Design review of an antibody Fv against a Gcp-like domain-containing protein

Target, a Gcp-like domain-containing protein from the Microgenomates group: MRLYIDTSDAEKVEVVLKKDSQEIDTKVAKNRYGSQVLLYLITDLLKMNTLEFRDLKEIEVNTGPGSFTGLRVGVSVANALGLALNILVNGKKQEVNLRYT

Starting Fv, with heavy chain (HC) and light chain (LC) each numbered sequentially: VH: EVQLVESGGGLVQPGGSLRLSCAASGFTVGNFKMNWVRQAPGKGLEWVGEIRGKFAGGTTHYAESVKGRFTISRDDSKNSLYLQMNSLKTEDTAVYYCARLGNVRTKKNGRYRYTGPWGQGTTVTVSS VL: DIVMTQTPLSLSVTPGQPASISCKSSQSLEGPYGVSSLNWVLQKPGQSPQRLIYEYLFRDSGVPDRFSGSGSGTDFTLKISRVEAEDVGVYYCMQRRSYPTFGQGTKLEIK

Co-folded model of the target and the binder:
Amino acid sequence: MRLYIDTSDAEKVEVVLKKDSQEIDTKVAKNRYGSQVLLYLITDLLKMNTLEFRDLKEIEVNTGPGSFTGLRVGVSVANALGLALNILVNGKKQEVNLRYT
Amino acid sequence: EVQLVESGGGLVQPGGSLRLSCAASGFTVGNFKMNWVRQAPGKGLEWVGEIRGKFAGGTTHYAESVKGRFTISRDDSKNSLYLQMNSLKTEDTAVYYCARLGNVRTKKNGRYRYTGPWGQGTTVTVSS
Amino acid sequence: DIVMTQTPLSLSVTPGQPASISCKSSQSLEGPYGVSSLNWVLQKPGQSPQRLIYEYLFRDSGVPDRFSGSGSGTDFTLKISRVEAEDVGVYYCMQRRSYPTFGQGTKLEIK
């Protein structure tokens, strides 16, 4: 199971649960509370699908283009989860960075 | 394109049994939480039950009105979902839909579309 | 179970005029940070249901911008800014906070 994090939109935050290439479920909220809303959405998405964080095998995150502030939050949370769960982020063991550079 | 097609509806007497089928195309049914929803004649929508995806244990849950009488199952080789209805009552008369109620995105022409397909429904009539 | 109560149950609207449908839940649908798992669904005559609004305020793709959702906690509203003939049908609210439950439906007609 993979988790996709998309914080590129200035108005909304999306988290998507995926199996292989197929999207299974999505939670969305207004892009207002930074990392706190994102962590809640991930937890709620897993709970609604009867899954736990240990069921995640990879994290995917949108690194841009889009809202700079939103992208920084999404990348930060993705990197933190990748480290905490010892799983790849965008196919990498190393932290991912924003594409704006 | 994603599609759900229900079949197996018909006329059955009270106390009888009927098995509904739902054939899925355009997605792997075993990866999703799938639902049965019914609509009695002239009434609103009523959730009947769910079956969870394979990776979530494939467990089922039912509305109290059908618990113990209805069973949801899945056949991954046929990409199909089933509703076994036993001990049918006249109040079970309805159009039965299979549905994916989750917030699922489908990418088309570079844009995401949020889809939650419902089938066309199959009619079950429980009458003497 | 979470009981969903819609008002009104029937609505007759002159084309071009606004319409508003209320949905109340027996338990809060609101999680932290204003997140609410409420969808609006339309069943047009002779058709299966289709989703209009997800997570109480986001329009599904292809849904006209004259449809908007709002609310919080236990109280949610679907608004149609200018009703058109194609908007006729029965509107349901549905929650996904727990096992899904639906409102009774609101039938919208053109007068």

Binding has not been measured, and every structure and outcome here is a computed prediction.

1. The first step is HC R52->K in CDR-H2, where the arginine hydrogen-bonds to target T50 and rests against it. The variant's affinity is estimated to be close to that of the starting design, which stays the incumbent. Lysine keeps the T50 contact without the hydrogen bond, so that bond probably contributes little.

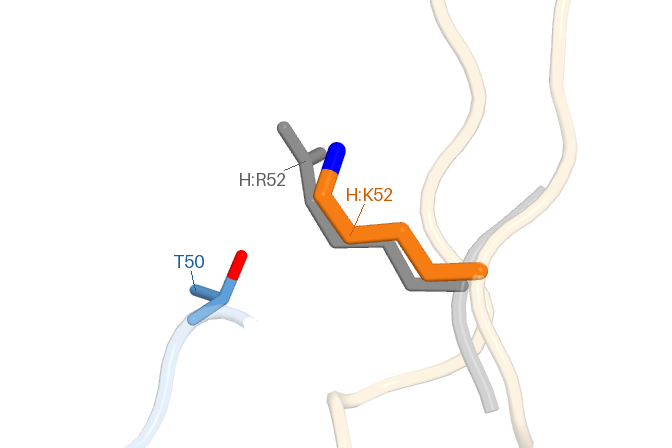
HC R52->K beside target T50, with the old side chain in gray, the new one in orange and the target in blue. In every panel, a dashed line is a polar contact in that particular model; a bond that most other predictions lack is treated as absent in the text.

2. HC R52->K returns with HC G30->S, at a CDR-H1 position that has no consistent contact with the target. Versus the incumbent, this variant is predicted to be about as good a binder, and neither swap is kept. Serine finds no lasting partner and lysine again leans on target T50, leaving the interface much as in step 1.

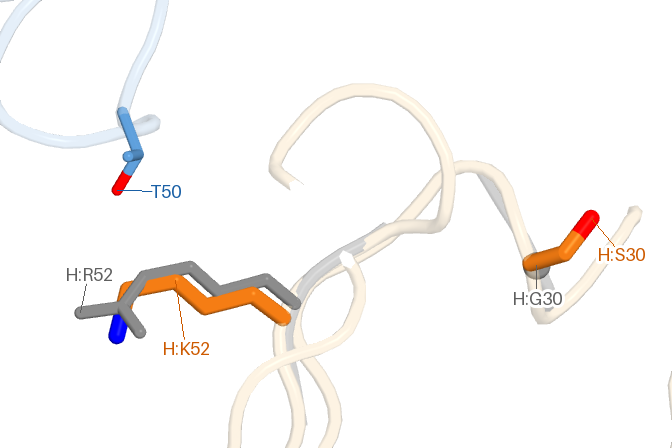
HC R52->K and HC G30->S, shown with target T50.

3. HC A56->V enlarges a CDR-H2 residue that only grazes target N49, T50 and L51. Grafting it onto the incumbent is expected to leave the grip about unchanged, so alanine stays. Valine reaches target L51, but HC N31 loses its contact with target K19, HC K33 its hydrogen bond to the target M48 backbone, and HC R52 its packing against target T50. Gain and losses may cancel.

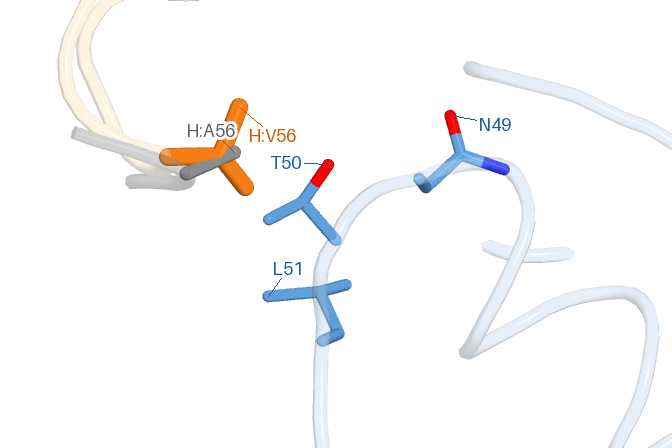
HC A56->V near target N49, T50 and L51.

4. This step combines HC F27->Y, HC N103->H and HC R105->W. HC F27 in CDR-H1 brushes target Q22. In CDR-H3, N103 hydrogen-bonds with target D25 and T26, while R105 forms salt bridges with target E14 and E23 and touches V16. Basically, the trio pushes predicted binding downward and is dropped. The variant cannot be placed reliably on the target, but removing a positive charge from two glutamates is a plausible cost.

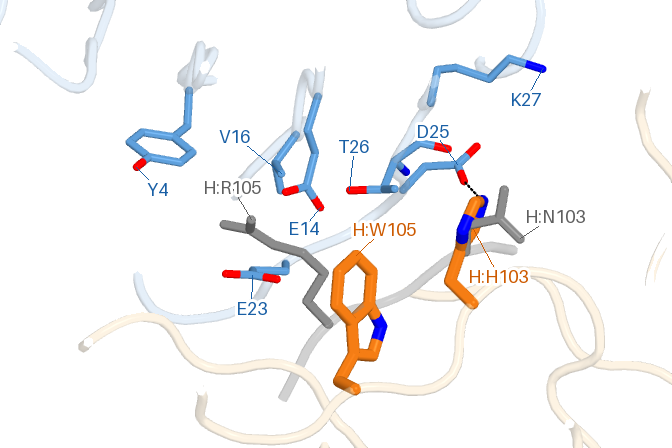
HC R105->W and HC N103->H, with target residues including E14, E23, D25 and T26.

5. Next come HC F32->R, HC R105->N and LC S37->L. HC F32 in CDR-H1 lies along target Q22, E23 and I24, HC R105 pairs with the two target glutamates, and LC S37 in CDR-L1 hydrogen-bonds to target K27. The variant's affinity is estimated to be far lower than that of the incumbent, which stands. No trustworthy binding arrangement emerges. Each swap alters the chemistry of an existing contact, so any of them could contribute.

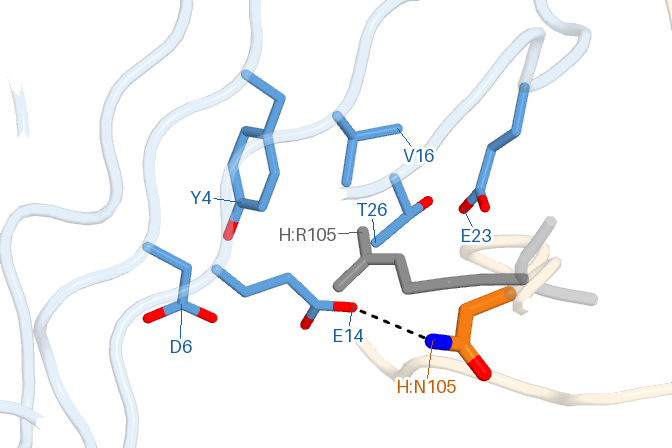
HC R105->N amid target Y4, D6, E14, V16, E23 and T26.

6. HC N31->D and HC F32->Y change neighbors in CDR-H1. The asparagine touches target K19 and I24 and hydrogen-bonds to Q22, and the phenylalanine covers target Q22 to I24. Versus the incumbent, the variant is modelled as a roughly equal binder and is not adopted. Aspartate forms a salt bridge with target K19, tyrosine adds hydrogen bonds to target Q22 and the E23 backbone, and LC Y33 gains one to target Q36. These bonds may only repay the asparagine's lost contacts and the cost of shedding water.

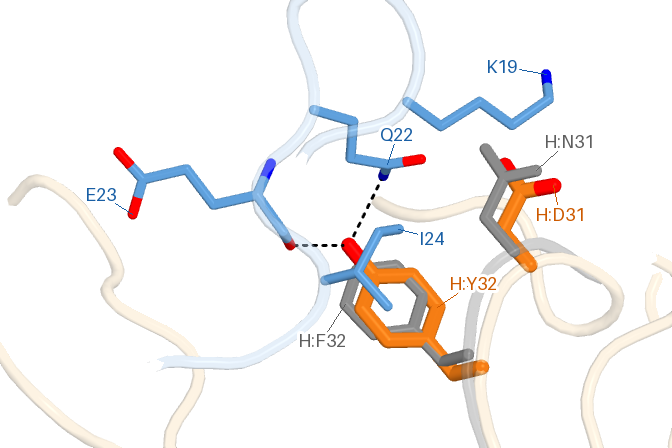
HC F32->Y and HC N31->D against target K19, Q22, E23 and I24.

7. HC R52->M puts an uncharged side chain in place of the arginine bonded to target T50. Grafting it onto the incumbent leaves the computed grip essentially unchanged, and arginine stays. Methionine settles against target N49 instead, suggesting that this position needs neither the charge nor the hydrogen bond.

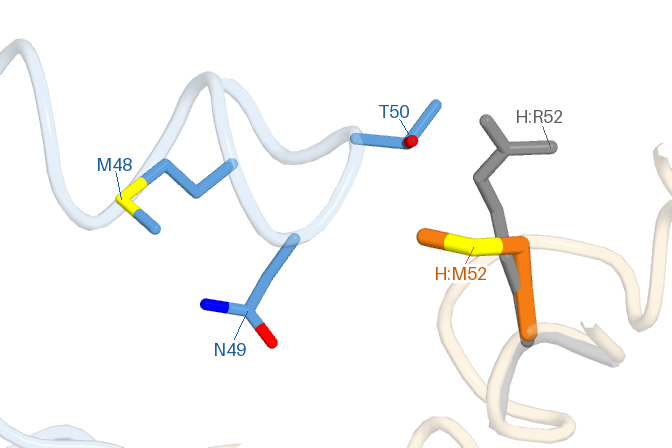
HC R52->M next to target M48, N49 and T50.

8. The swaps are HC T28->V, HC G102->Y and LC F58->R. HC T28 in CDR-H1 and HC G102 in CDR-H3 make glancing contact with target Q22 and D25 respectively, while LC F58 in CDR-L2 lies against target K12, V28 and A29. Basically, the set pushes expected binding downward and is discarded. The modelled complex is too uncertain to read. Tyrosine may not fit where glycine sat, or arginine may be repelled by target K12.

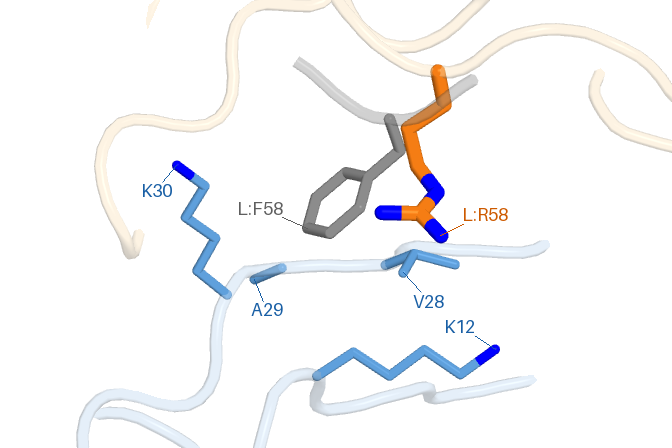
LC F58->R with target K12, V28, A29 and K30.

9. HC F32->Y is now joined by HC Y114->F and LC L57->Y. HC F32 lies along target Q22 to I24, HC Y114 in CDR-H3 hydrogen-bonds to target E14, and LC L57 in CDR-L2 touches target K30. The variant's affinity is estimated to be higher than the incumbent's, and all three swaps carry forward. HC Y32 keeps its packing and bonds to the target E23 backbone, HC F114 trades its hydrogen bond for contact with target T26, and LC Y57 rests on target K30. An aromatic ring may suit that lysine's long carbon chain, but no swap can be credited alone.

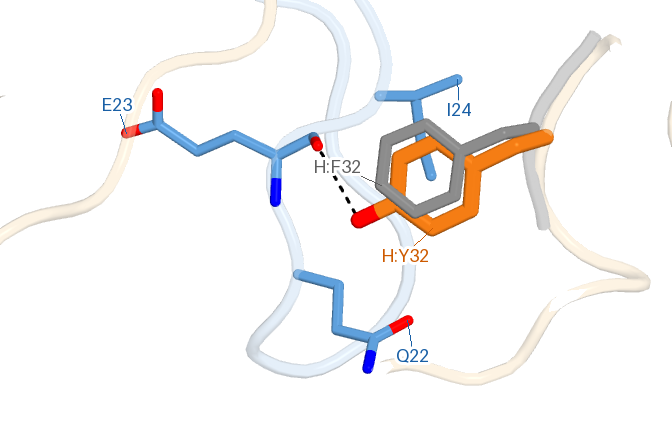
HC F32->Y alongside target Q22, E23 and I24.

10. LC F58->I replaces a ring that now spans target K12, V28, A29 and K30. Versus the incumbent, this variant is predicted to be the stronger binder, and it takes over. Isoleucine touches only target V28, which LC Y54 no longer reaches. However, LC E55 gains a hydrogen bond to the target V28 backbone and LC V35 meets target A29. The smaller side chain probably lets the neighboring loops sit closer to this strand.

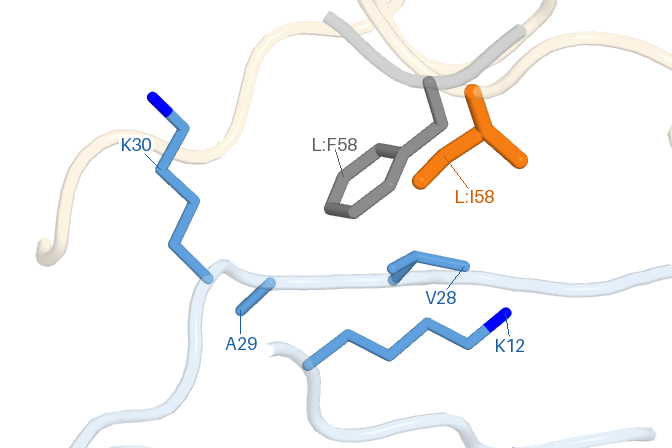
LC F58->I facing target K12, V28, A29 and K30.

11. HC N31->L is paired with the reversal LC I58->F. In the incumbent, the asparagine touches target K19 and the isoleucine target V28. Grafting both onto it is predicted to loosen its grip, so neither stays. Leucine spreads over target K19, Q22 and I24, and phenylalanine regains its earlier contacts. Among other shifts, LC V35 leaves target A29, HC V104 leaves target E23 and HC R105 leaves target V16. Undoing step 10 likely explains at least part of the loss.

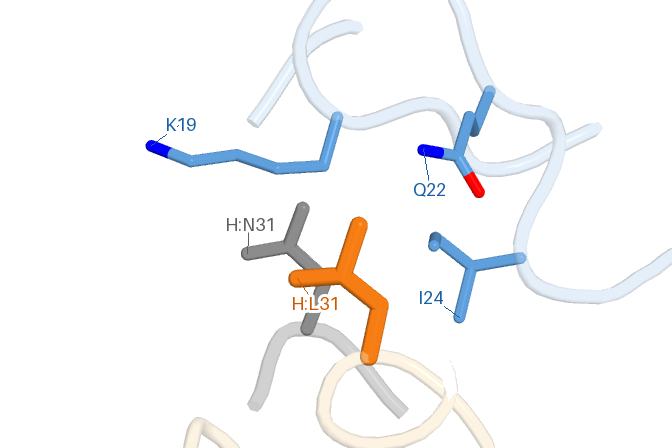
HC N31->L beside target K19, Q22 and I24.

12. HC R105->K and LC R96->K both conserve charge. HC R105 bridges target E14 and E23 and touches V16 and T26, while LC R96 in CDR-L3 pairs with target D25 and lies against M48. Basically, the pair pushes predicted binding steeply downward, and the incumbent holds. No dependable picture of the new contacts is available. At one or both sites, lysine probably cannot match arginine's reach and its flat, multiply hydrogen-bonding head.

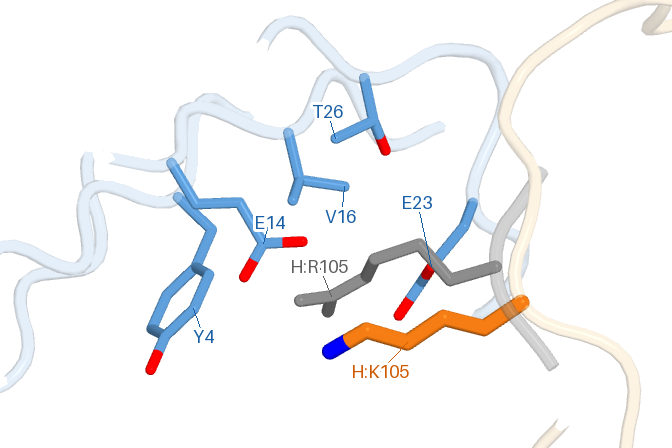
HC R105->K among target Y4, E14, V16, E23 and T26.

13. HC N31->L is tried alone, replacing the asparagine that touches target K19. The variant's affinity is estimated to be lower than the incumbent's, so asparagine stays. Leucine again contacts target K19, Q22 and I24, and HC T28 gains a hydrogen bond to target Q22. These added contacts do not explain the decline. Since aspartate was tolerated in step 6, albeit with a second swap, the site may prefer a polar residue.

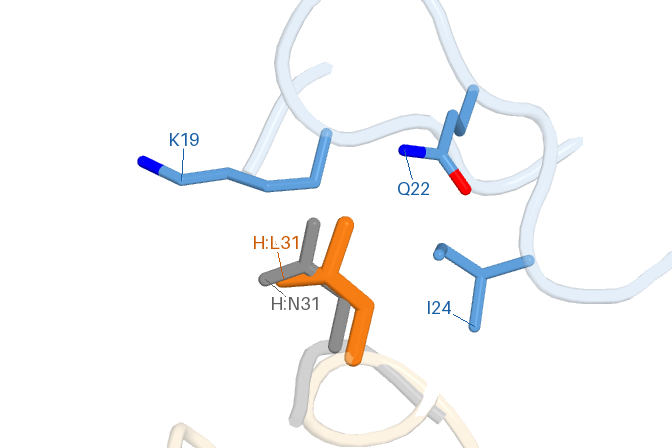
HC N31->L with target K19, Q22 and I24.

14. HC F55->M comes with LC P32->A. The CDR-H2 phenylalanine touches target M1 and K19, and the CDR-L1 proline sits against Y40 on a target helix. Versus the incumbent, the variant is expected to be the stronger binder, and both swaps carry forward. Methionine contacts only target M1. Alanine keeps the target Y40 contact and adds a backbone hydrogen bond to it, perhaps because removing proline frees a backbone NH and relaxes the loop.

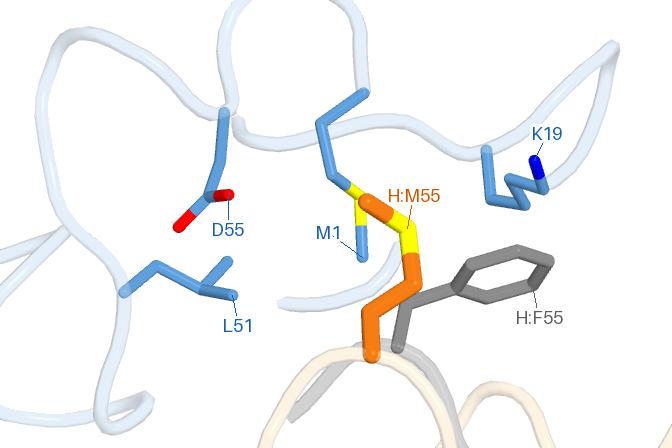
HC F55->M near target M1, K19, L51 and D55.

15. This step makes HC F27->Y, HC R105->K and LC Y33->D. HC F27 skims target Q22, HC R105 bridges target E14 and E23, and LC Y33 in CDR-L1 covers target Q36, V37 and Y40. Grafting these onto the incumbent greatly loosens its modelled grip, and none is kept. HC Y27 stays peripheral. HC K105 keeps a salt bridge only to target E14 and sits near the like-charged target K12. LC D33 pairs with target K27 but approaches the acidic target D44, while LC A32 loses its bond to target Y40 and LC V35 leaves target Y40 and L41. Charge repulsion and a displaced CDR-L1 are both likely costs.

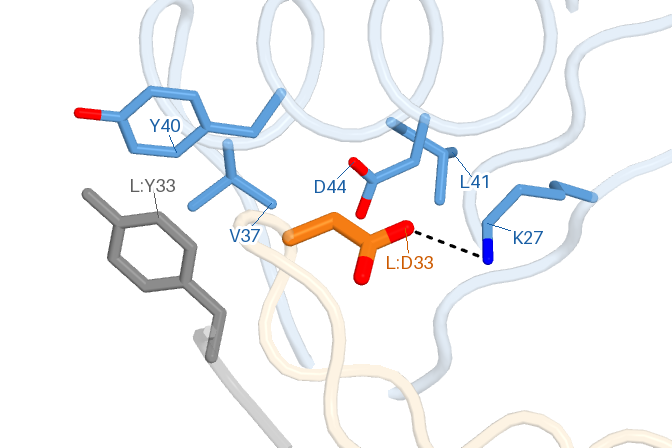
LC Y33->D with target K27, V37, Y40, L41 and D44, the old binder overlaid on the new pose.

16. HC M55->F restores the ring where methionine touches target M1. Basically, the swap moves predicted binding almost nowhere, and methionine remains. Phenylalanine recovers the target K19 contact without evident benefit, which points to LC P32->A as the likelier source of the gain in step 14.

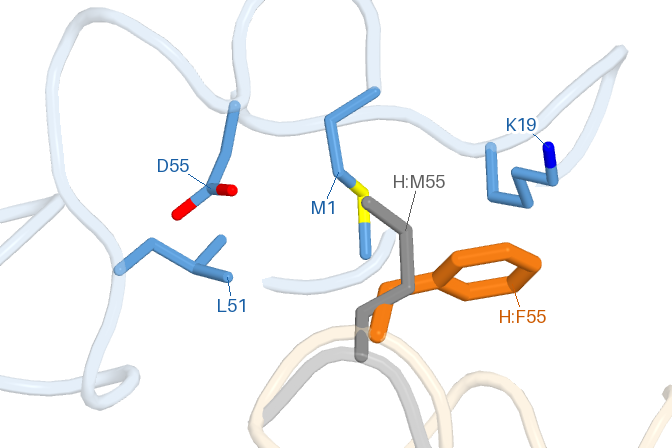
HC M55->F shown with target M1, K19, L51 and D55.

17. HC M55->F is combined with LC I58->F, replacing residues that touch target M1 and V28 respectively. The variant's affinity is estimated to be lower than that of the incumbent, which stands. Both rings regain their broader contacts and LC Y54 returns to target V28, but LC V35 loses target A29 and LC E55 loses its bond to the target V28 backbone. As HC M55->F alone was neutral, LC F58 is the likely cause, mirroring step 10.

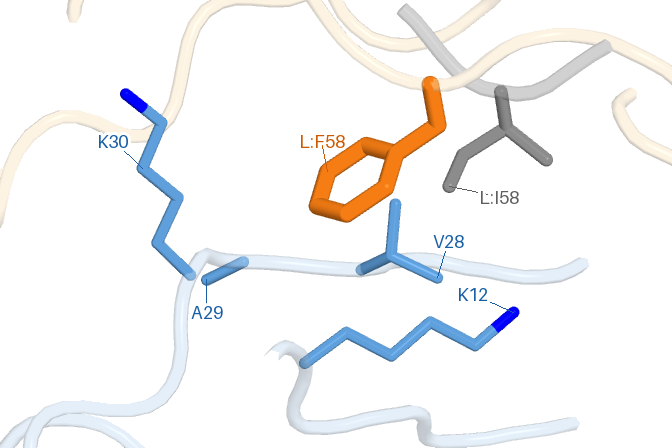
LC I58->F against target K12, V28, A29 and K30.

The best design is the incumbent from step 14, carrying HC F32->Y, HC F55->M, HC Y114->F, LC P32->A, LC L57->Y and LC F58->I. It is predicted to bind far better than the start, with moderate confidence in the modelled interface.

Final sequence: VH: EVQLVESGGGLVQPGGSLRLSCAASGFTVGNYKMNWVRQAPGKGLEWVGEIRGKMAGGTTHYAESVKGRFTISRDDSKNSLYLQMNSLKTEDTAVYYCARLGNVRTKKNGRYRFTGPWGQGTTVTVSS VL: DIVMTQTPLSLSVTPGQPASISCKSSQSLEGAYGVSSLNWVLQKPGQSPQRLIYEYYIRDSGVPDRFSGSGSGTDFTLKISRVEAEDVGVYYCMQRRSYPTFGQGTKLEIK

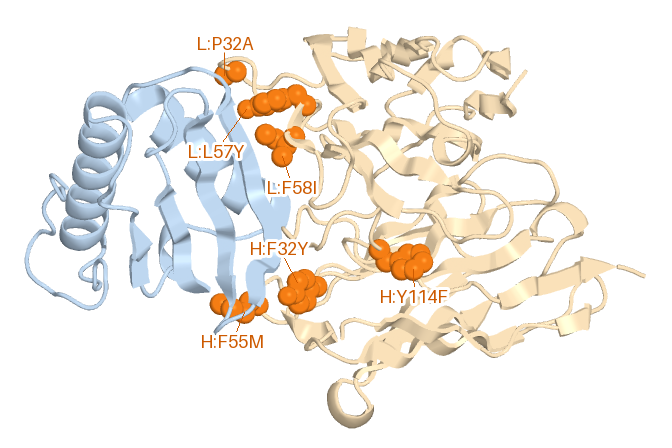
The whole final complex, with the target in pale blue, the binder in pale orange and side chains that differ from the start as orange spheres.

The predictions favor a binder that follows the target strand from Q22 to K30 and meets the acidic residues on and beside it with arginine. HC R105 pairs with target E14 and E23, LC R96 with target D25, and HC N103 hydrogen-bonds to target D25 and T26. Every variant lacking HC R105 fares worse, even with lysine, although each carries other swaps too.

Along that strand, the clearest preference is isoleucine over phenylalanine at LC 58, beside LC E55 and its salt bridge to target K27. HC Y32, HC F114 and LC Y57 are favored as a group. At the target helix around Y40, the predictions lean toward alanine over proline at LC 32, with LC Y33 and V35 supplying aromatic and nonpolar packing. CDR-H2 appears permissive, accepting arginine, lysine or methionine at HC 52, phenylalanine or methionine at HC 55, and alanine or valine at HC 56.

The predictions disfavor leucine at HC 31 and, less certainly, an acidic side chain near target D44. They also discourage adding bulk just to touch more of the target, since at both HC 31 and LC 58 the side chain with the broader contacts gives the weaker expected binding.